User: The target is dTDP-4-dehydrorhamnose 3,5-epimerase from Phapecoctavirus.

Target sequence: MKVEKTKIEGAVIIKPDVYKDDRGFFLETYNEQKYEDIIGRQTFVQDNMSKSNFGVLRGMHFQTNNPQGKLVRCVSGEVLDFAVDLRKDSPTYGAWDGVVLRARHHTQFWLPPGLAHGFIVLSMDAIFEYKCTTPYDPSSEQSLRWDDPDIGIDWGFDMIFDEDFKPILSTKDAMAKSFQQLRSEGVC

Starting minibinder: MEELRRRYKRLADRLADEYRRSRDKNEAIREAVREAIRFAAEELGEDPDEFKFYEEMADRIRDMDDDEKLELLLKALALMGSLIAFRELKRAR

Predicted complex (target, then binder):
């Protein structure tokens, strides 16, 4: 099992051992004893799955009162996945990092509690799965703008077009607050 | 990074123009995607098969009208550009 650090303290990229032969492949997508040395002792209480279409962007999501640790992976397709450190006392507060999650590589991304999370679908569709350390709490759910200028996530959309590319967003994500607004409200 | 952005933008603009002029829109999209993949693989030193899921788009959109196809081509080129930019950012110090 290979582990790579990110720019965000405690957020890591995990590459599980994959056993391949002529029939297909096998891997452990989670093993409590093996993962404890990597992500610490965690209790995963909720697993989620979503399917999203080409060009859909979901994020940047977090929960205030019941912050979630998340172990995420792409089960089918490919996404460009990002995290933002919103932990006020973190040495990497305000930093962002990301990873390409391809289903055929089985790469995982561990986000400790207190990060905002989001992704954009690069394939025609993608199935995304993640384990959570706390349950979904809609009363404490918050969103940070995907294109917040102070955080400055480099999604790379300016590679081609100055003004015309728009990811497909939910109403909630399109109406998300800036980093400055979230800070002024004491949220992060 | 600025030179890479400029070169890819010129490629994407040319591919979109070739699509608009083409008599066979489905073939134009397949060729545009192939050219973009060749660019990405060459610039990144990666196997073109890492990008083959973009080639599947042509079959999935075969029955869309010409304007919808153009919108999807432009989106595919933008997202491939995003992937190229991200991979270059992770390789840079």
């Amino acid at each position: 099992m290979k582990v790579e650090k990110t720019k965000i303290e405690g957020a890591v990229i995990i590459k599980p051992d994959v056993y391949k032969d002529d029939r297909g492949f096998f891997l452990e997508t989670y093993n409590e004893q093996k993962y404890e040395d990597i992500i610490g002792r965690q209790t995963f209480v909720q697993d989620n799955m979503s399917k999203s279409n080409f060009g859909v962007l979901r994020g940047m999501h977090f929960q205030t009162n019941n912050p979630q640790g998340k172990l995420v992976r792409c089960v089918s397709g490919e996404v460009l996945d990002f995290a933002v450190d919103l932990r006020k006392d973190s040495p990497t507060y305000g930093a962002w990092d990301g990873v390409v999650l391809r289903a055929r590589h089985h790469t995982q991304f561990w986000l400790p509690p207190g990060l905002a999370h989001g992704f954009i679908v690069l394939s025609m569709d993608a199935i995304f799965e993640y384990k959570c350390t706390t349950p979904y709490d809609p009363s404490s759910e918050q969103s940070l703008r995907w294109d917040d200028p102070d955080i400055g996530i480099d999604w790379g959309f300016d590679m081609i077009f100055d003004e015309d590319f728009k990811p497909i967003l939910s109403t909630k994500d399109a109406m998300a607050k800036s980093f400055q607004q979230l800070r002024s409200e004491g949220v992060c | 990074m600025e030179e890479l952005r400029r070169r890819y933008k010129r490629l994407a603009d040319r591919l979109a123009d070739e699509y608009r002029r083409s008599r066979d829109k489905n073939e134009a999209i397949r060729e545009a995607v192939r050219e973009a993949i060749r660019f990405a693989a060459e610039e990144l030193g990666e196997d073109p098969d890492e990008f083959k899921f973009y080639e599947e788009m042509a079959d999935r959109i075969r029955d869309m009208d010409d304007d919808e196809k153009l919108e999807l081509l432009l989106k595919a080129l933008a997202l491939m550009g995003s992937l190229i930019a991200f991979r270059e950012l992770k390789r840079a110090r």

Expert: All structures and binding effects here are model predictions, so experiments might show something different.

User: Is the binder replacement set D49S/L72W/L77G predicted to weaken or strengthen binding?

Expert: Weaken. W72 rests on target F54 as leucine does, and position 49 still only grazes target R104. G77 gives up a faint contact with target I160, while binder S82 and A85 lose packing on target G156, F157 and M159. Glycine may loosen helix 4.

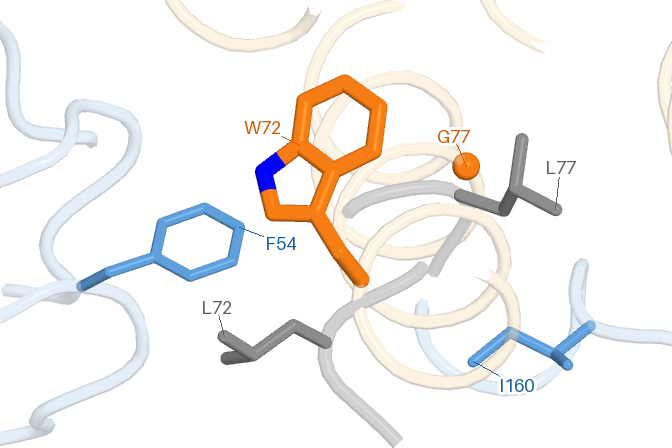
L72W and L77G near target F54 and I160, with old side chains gray, new ones orange and target residues blue. Throughout, dashed lines are the polar contacts of just the one model drawn; some don't hold up in repeat predictions, and the text doesn't count them.

User: Give me a call on R5K/F53Q/Y54F/A78F: keep, cut, or indifferent?

Expert: Cut; predicted binding is far worse, with no reliable placement on the target. Baseline A78, in helix 4, sits against target F161 and F165, where another ring may not fit.

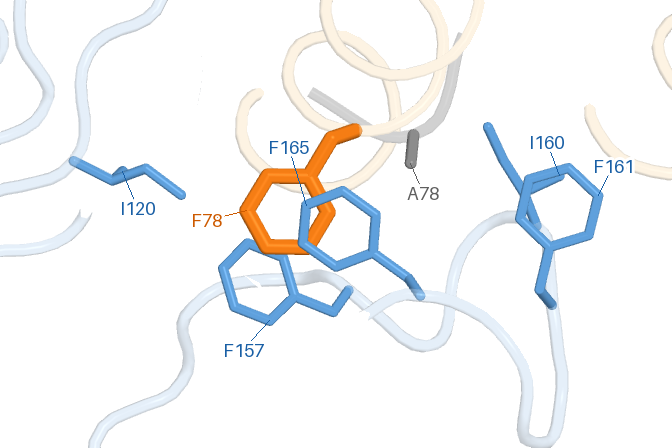
A78F overlaid on the baseline pose, near target F161 and F165.

User: Say whether Y8F/M57F/A78L/F86Y hurts or helps predicted binding.

Expert: It hurts greatly, leaving the binding mode uncertain. Baseline F86 nestles among target L80, F82, V99 and V100, a greasy patch that may resent a hydroxyl. Position 78 also grows again.

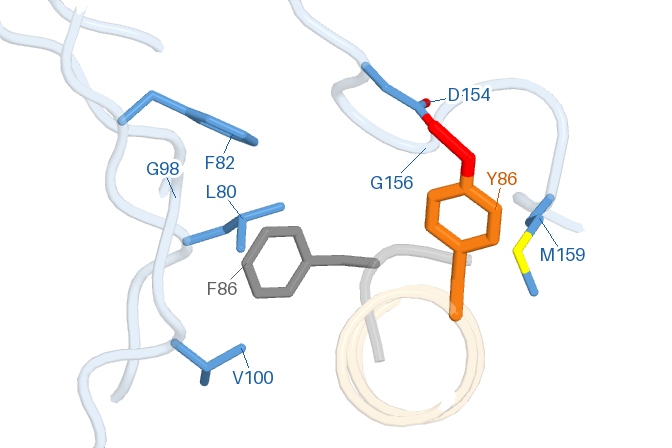
F86Y with target L80, F82, G98 and V100.

User: Claim: R5Y/K9W/E50A/L89I is a better predicted binder than the baseline. Agree or disagree?

Expert: Disagree; it is far worse, with no dependable complex. It removes the charges pairing binder R5 with target D154 and D158, and binder E50 with target R102 and R104, a plausible cost.

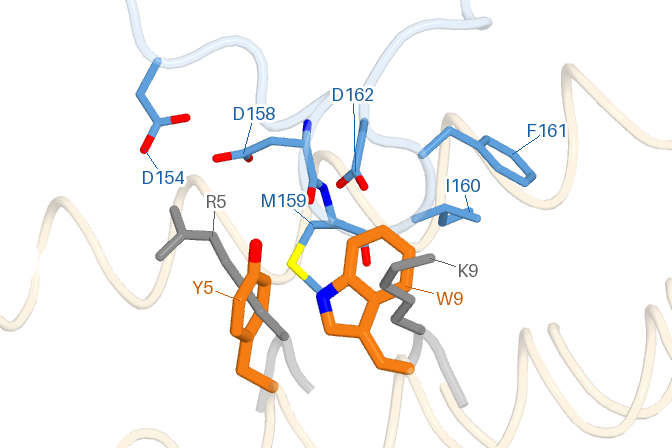
R5Y and K9W overlaid on the baseline pose, near target D154, D158 and I160.

User: Is E50P/F53Y/I61T/L89V worth pursuing for binding?

Expert: No, it is predicted to bind far worse and finds no clear position. Proline removes the E50 charge and could distort helix 3, which carries binder F53 against target E78, L122 and S123.

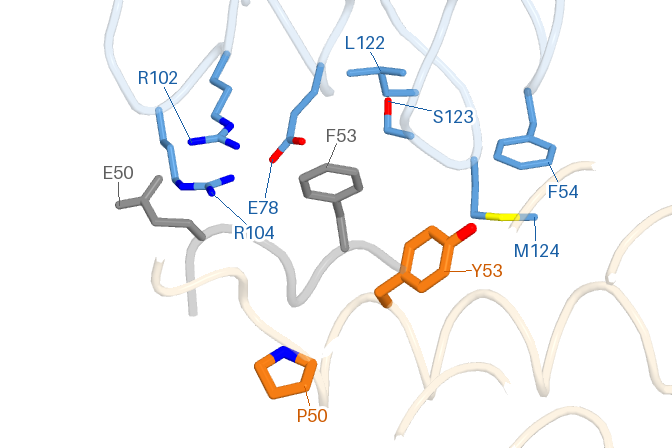
F53Y and E50P near target E78, R102, R104 and L122.

User: Any predicted binding penalty from R5Y/L74F/L79Y/R87Q?

Expert: Yes, a large one, with no trustworthy pose. Baseline L79 fits among target F54, I120, L122 and F165, so tyrosine may crowd it. The binder's R5 salt bridges are also forfeited, and removing the positive charge of binder R87 beside target R102 brings no rescue.

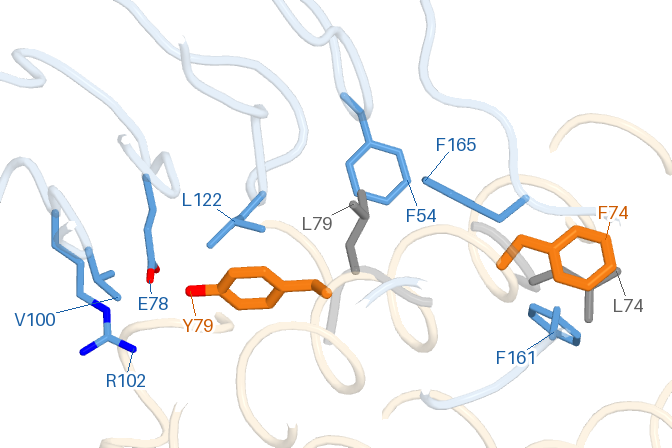
L79Y and L74F overlaid on the baseline pose, near target F54, L122, F161 and F165.

User: Should K9R/F53Q/S82A/L89R weaken or strengthen binding?

Expert: Strengthen, by a large predicted margin; this becomes the baseline. In helix 1, K9 merely leans on target I160, whereas R9 also hydrogen-bonds to the target backbone from D158 to F161 and pairs with target D162. R89 trades packing on target W96 for salt bridges to target D154 and D158. Both arginines seem suited to this acidic stretch.

Binder Q53 hydrogen-bonds to target E78, and A82 stays against target G156 and F157 without serine's hydrogen bond to target W155. No single replacement can claim the gain.

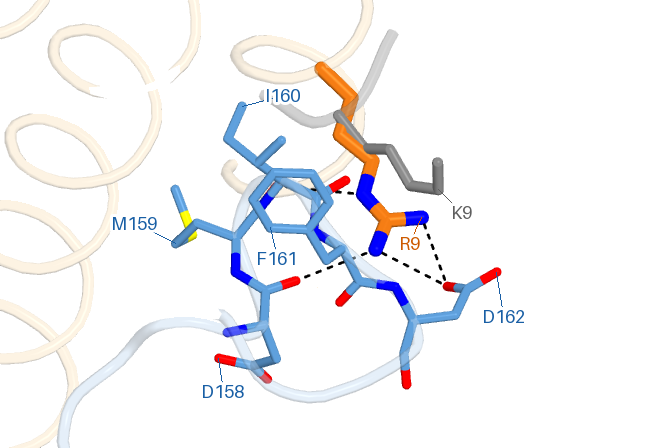
K9R beside target D158, M159, I160, F161 and D162.

User: Keep, cut, or indifferent on R5K/E43A/L77F/R93Q?

Expert: Keep; predicted binding improves, making this the baseline. R5 by now only rests on target M159, while K5 adds a salt bridge to target D158. Q93 loses arginine's pairing with target D97 and packing on target W96, but turns a like-charge approach to target K7 into a hydrogen bond. Binder A43 and F77 make no lasting target contact.

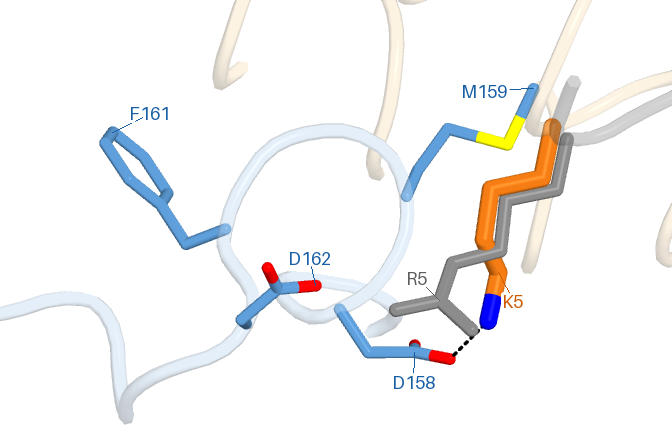
R5K beside target D158, M159 and D162.

User: Does E46L/Y54W/R60K/A78P hurt or help?

Expert: It hurts predicted binding badly, and the pose is unresolved. Proline could kink helix 4 where it meets target F161 and F165. Leucine also cannot keep the salt bridge from binder E46 to target R102.

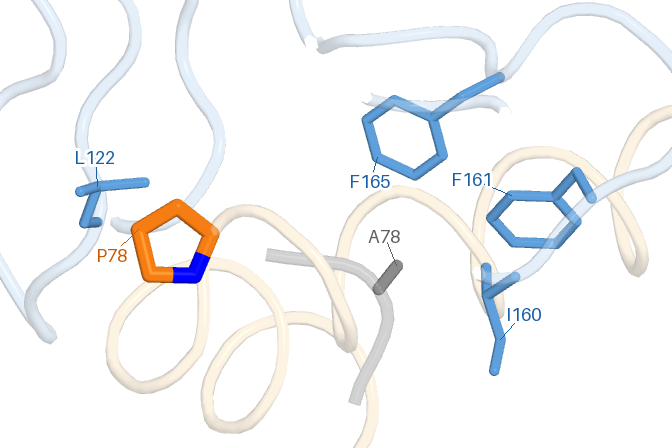
A78P overlaid on the baseline pose, near target F161 and F165.

User: Claim: R9K/F51Y/K75E/A78P binds better than the baseline. Agree?

Expert: Disagree; it is predicted to be far worse, with no settled arrangement. Lysine may not reproduce the hydrogen bonds from R9 to the target's D158 and M159 backbone, but the recurring proline clouds that reading.

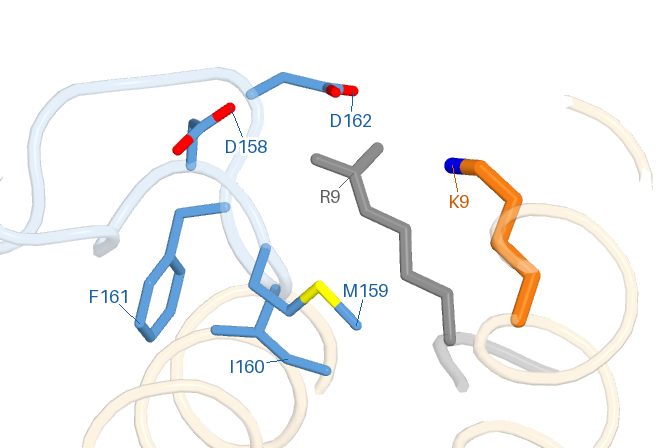
R9K overlaid on the baseline pose, near target D158, M159 and D162.

User: Is R9I/F51D/A82Y worth pursuing?

Expert: No, predicted binding falls sharply and no convincing complex forms. Isoleucine cannot pair with target D162, and tyrosine probably overfills the space where binder A82 meets target G156 and F157.

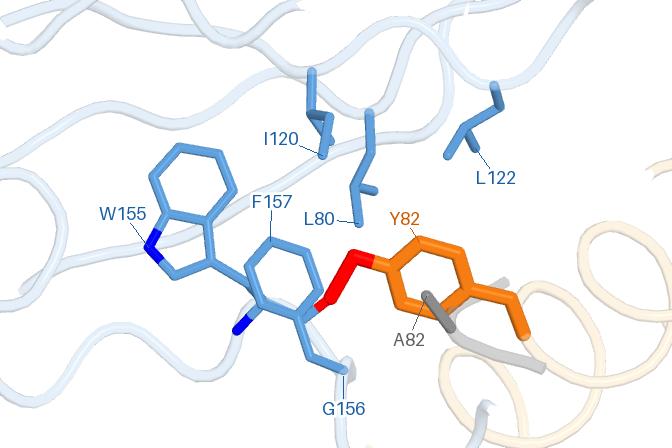
A82Y near target W155, G156 and F157.

User: Any penalty from M1Q/K5R/F86R/K90Y?

Expert: Yes, a heavy predicted penalty, with the placement in doubt. R86 would bring charge into the target's hydrophobic patch around L80 and F82. Y90 gives up lysine's salt bridge to target D97.

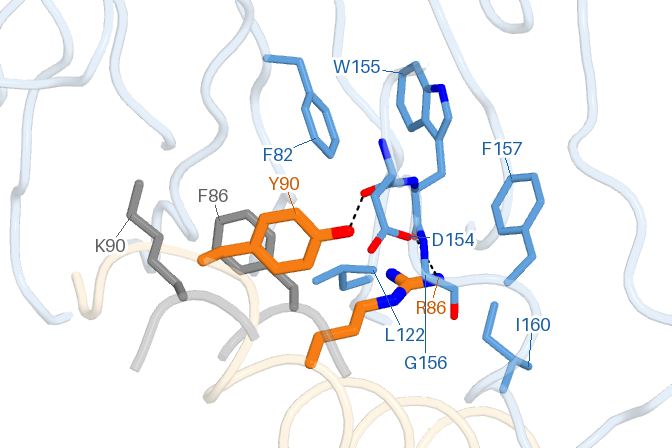
F86R and K90Y with target F82, D154, W155 and F157.

User: Does R9Y/E50D/R60Y/K75E weaken or strengthen predicted binding?

Expert: It weakens it greatly, leaving no credible pose. The tyrosines remove the charges that pair with target D162 and D125. D50 stays acidic but may be too short for target R102 and R104.

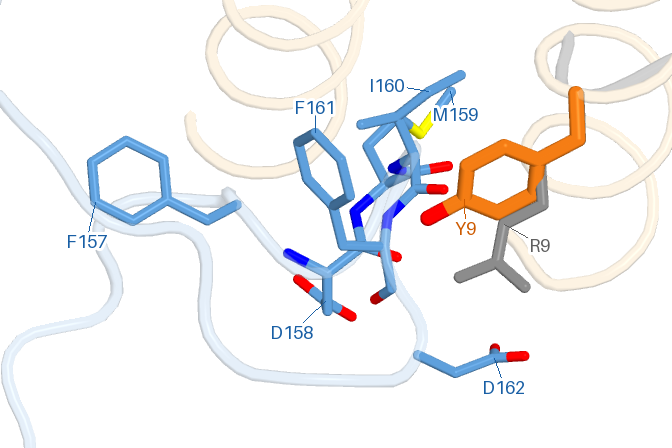
R9Y overlaid on the baseline pose, near target D158, I160 and D162.

User: Your call on E50H/M57F/L83I/I84V?

Expert: Cut; predicted binding is far worse and the docking unclear. Histidine lacks the negative charge that target R102 and R104 attract. The other replacements reshape side chains lying against target F54, M124, L122 and M159, so the cause may be shared.

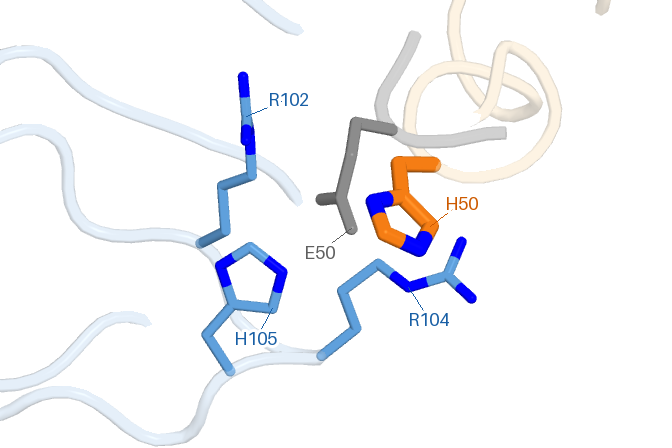
E50H near target R102, R104 and H105.

User: Does Y54F/A78T/E88Y hurt or help?

Expert: It helps predicted binding and becomes the baseline. Binder F54 exchanges tyrosine's hydrogen bond to the target L122 backbone for packing on the target's own F54. T78 keeps alanine's contacts with target F161 and F165, perhaps filling the space more snugly, and Y88 has no steady partner. Binder I61 gains contact with target M124, though binder E46 and E50 lose salt bridges to target R102 and R104, respectively.

Y54F, R5K and F53Q have now each appeared in an improved design, which casts suspicion on their earlier companion, A78F.

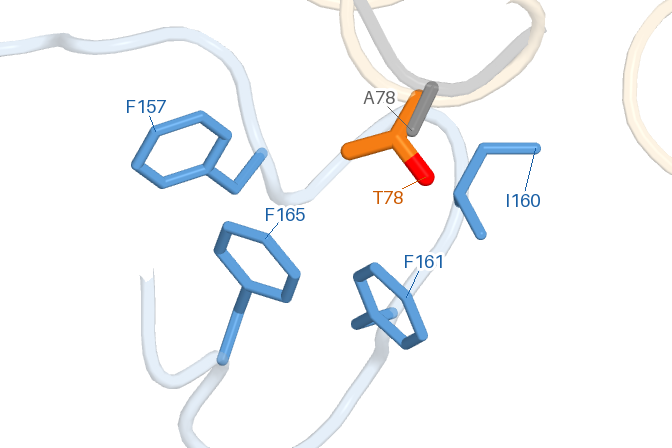
A78T with target F157, I160, F161 and F165.

User: Claim: K5E/M57F/K75R beats the baseline. Agree or disagree?

Expert: Disagree; it is predicted to bind far worse. E5 turns the salt bridge with target D158 into a meeting of like charges, a likely cost. F57 retains contact with target F54 and M124, and R75 adds target F165, while binder L79 loses touch with target G55.

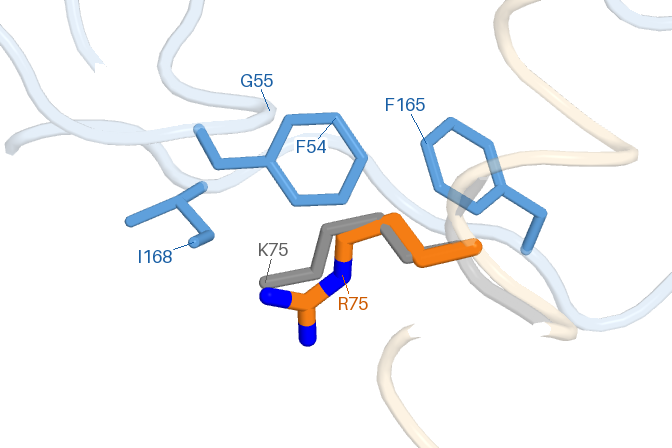
K75R near target F54, G55, F165 and I168.

User: Is Q53Y/K75F/T78N worth pursuing?

Expert: No, predicted binding is far worse, without a well-defined complex. Asparagine's polar amide may suit target F161 and F165 poorly. The new rings could also crowd target E78, S123 and F54.

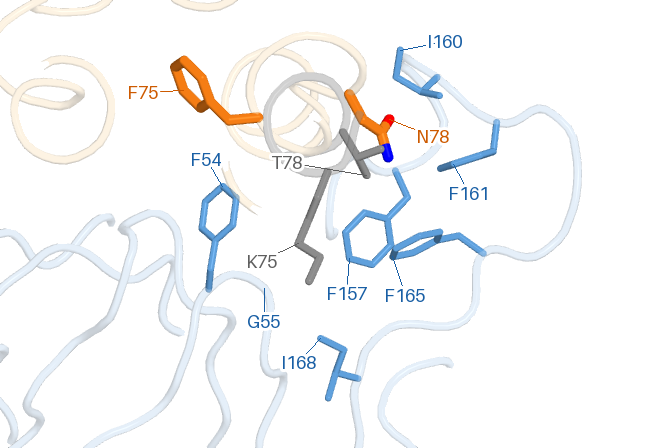
T78N and K75F overlaid on the baseline pose, near target F54, F161 and F165.

User: Any penalty from Y8F/K52S/K75L?

Expert: None predicted, and no bonus either, so the baseline stays. F8 lies on target M159 and I160 just as tyrosine does. L75 extends its packing from target F54 to G55 and F165, while S52 lets go of target R104 and a few contacts elsewhere lapse. These effects may cancel.

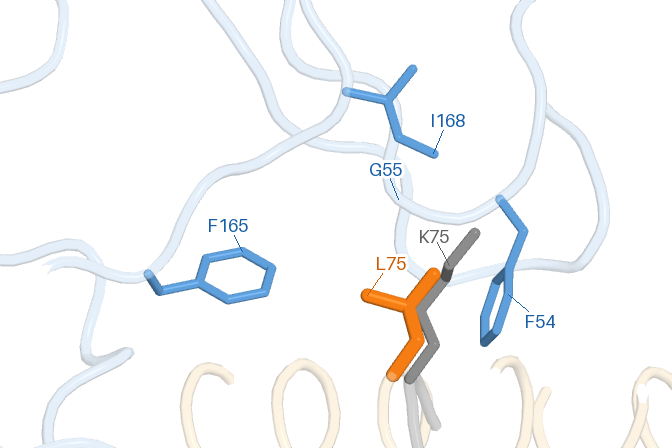
K75L near target F54, G55, F165 and I168.

User: Which design is best overall?

Expert: The one carrying R5K/K9R/E43A/F53Q/Y54F/L77F/A78T/S82A/E88Y/L89R/R93Q. It has a confidently modelled interface and is predicted to bind far better than the start.

Final sequence: MEELKRRYRRLADRLADEYRRSRDKNEAIREAVREAIRFAAEALGEDPDEFKQFEEMADRIRDMDDDEKLELLLKAFTLMGALIAFRYRKRAQ

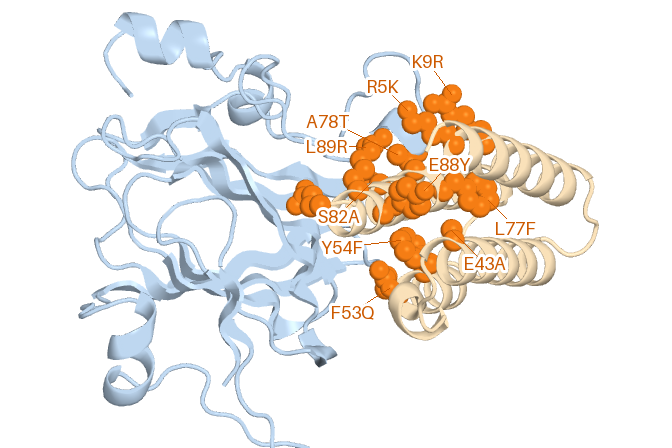
The final complex, with the target pale blue, the binder pale orange and side chains that differ from the start as orange spheres.

User: What does this target want from a binder?

Expert: The predictions favor a hydrophobic helix 4 face bordered by matched charges, though grouped replacements make each position's role an inference. That face has binder L79 against target F54 and I120, L83 against target L122, and F86 against target L80, F82 and V100. Small residues suit binder positions 78 and 82: threonine or alanine beside target F161 and F165, and alanine or serine beside target G156.

The target's acidic D154, D158 and D162 favor binder K5, R9 and R89, with an aromatic ring at binder position 8 over target M159 and I160. Binder E50, R60 and K90 pair with target R102, D125 and D97, while binder F54 and M57 cover target F54.

The predictions discourage large rings at binder positions 78, 79 and 82, proline in the contacting helices, and an acid facing target D158. Every design that replaces binder R9, E50, M57 or F86 also fares far worse.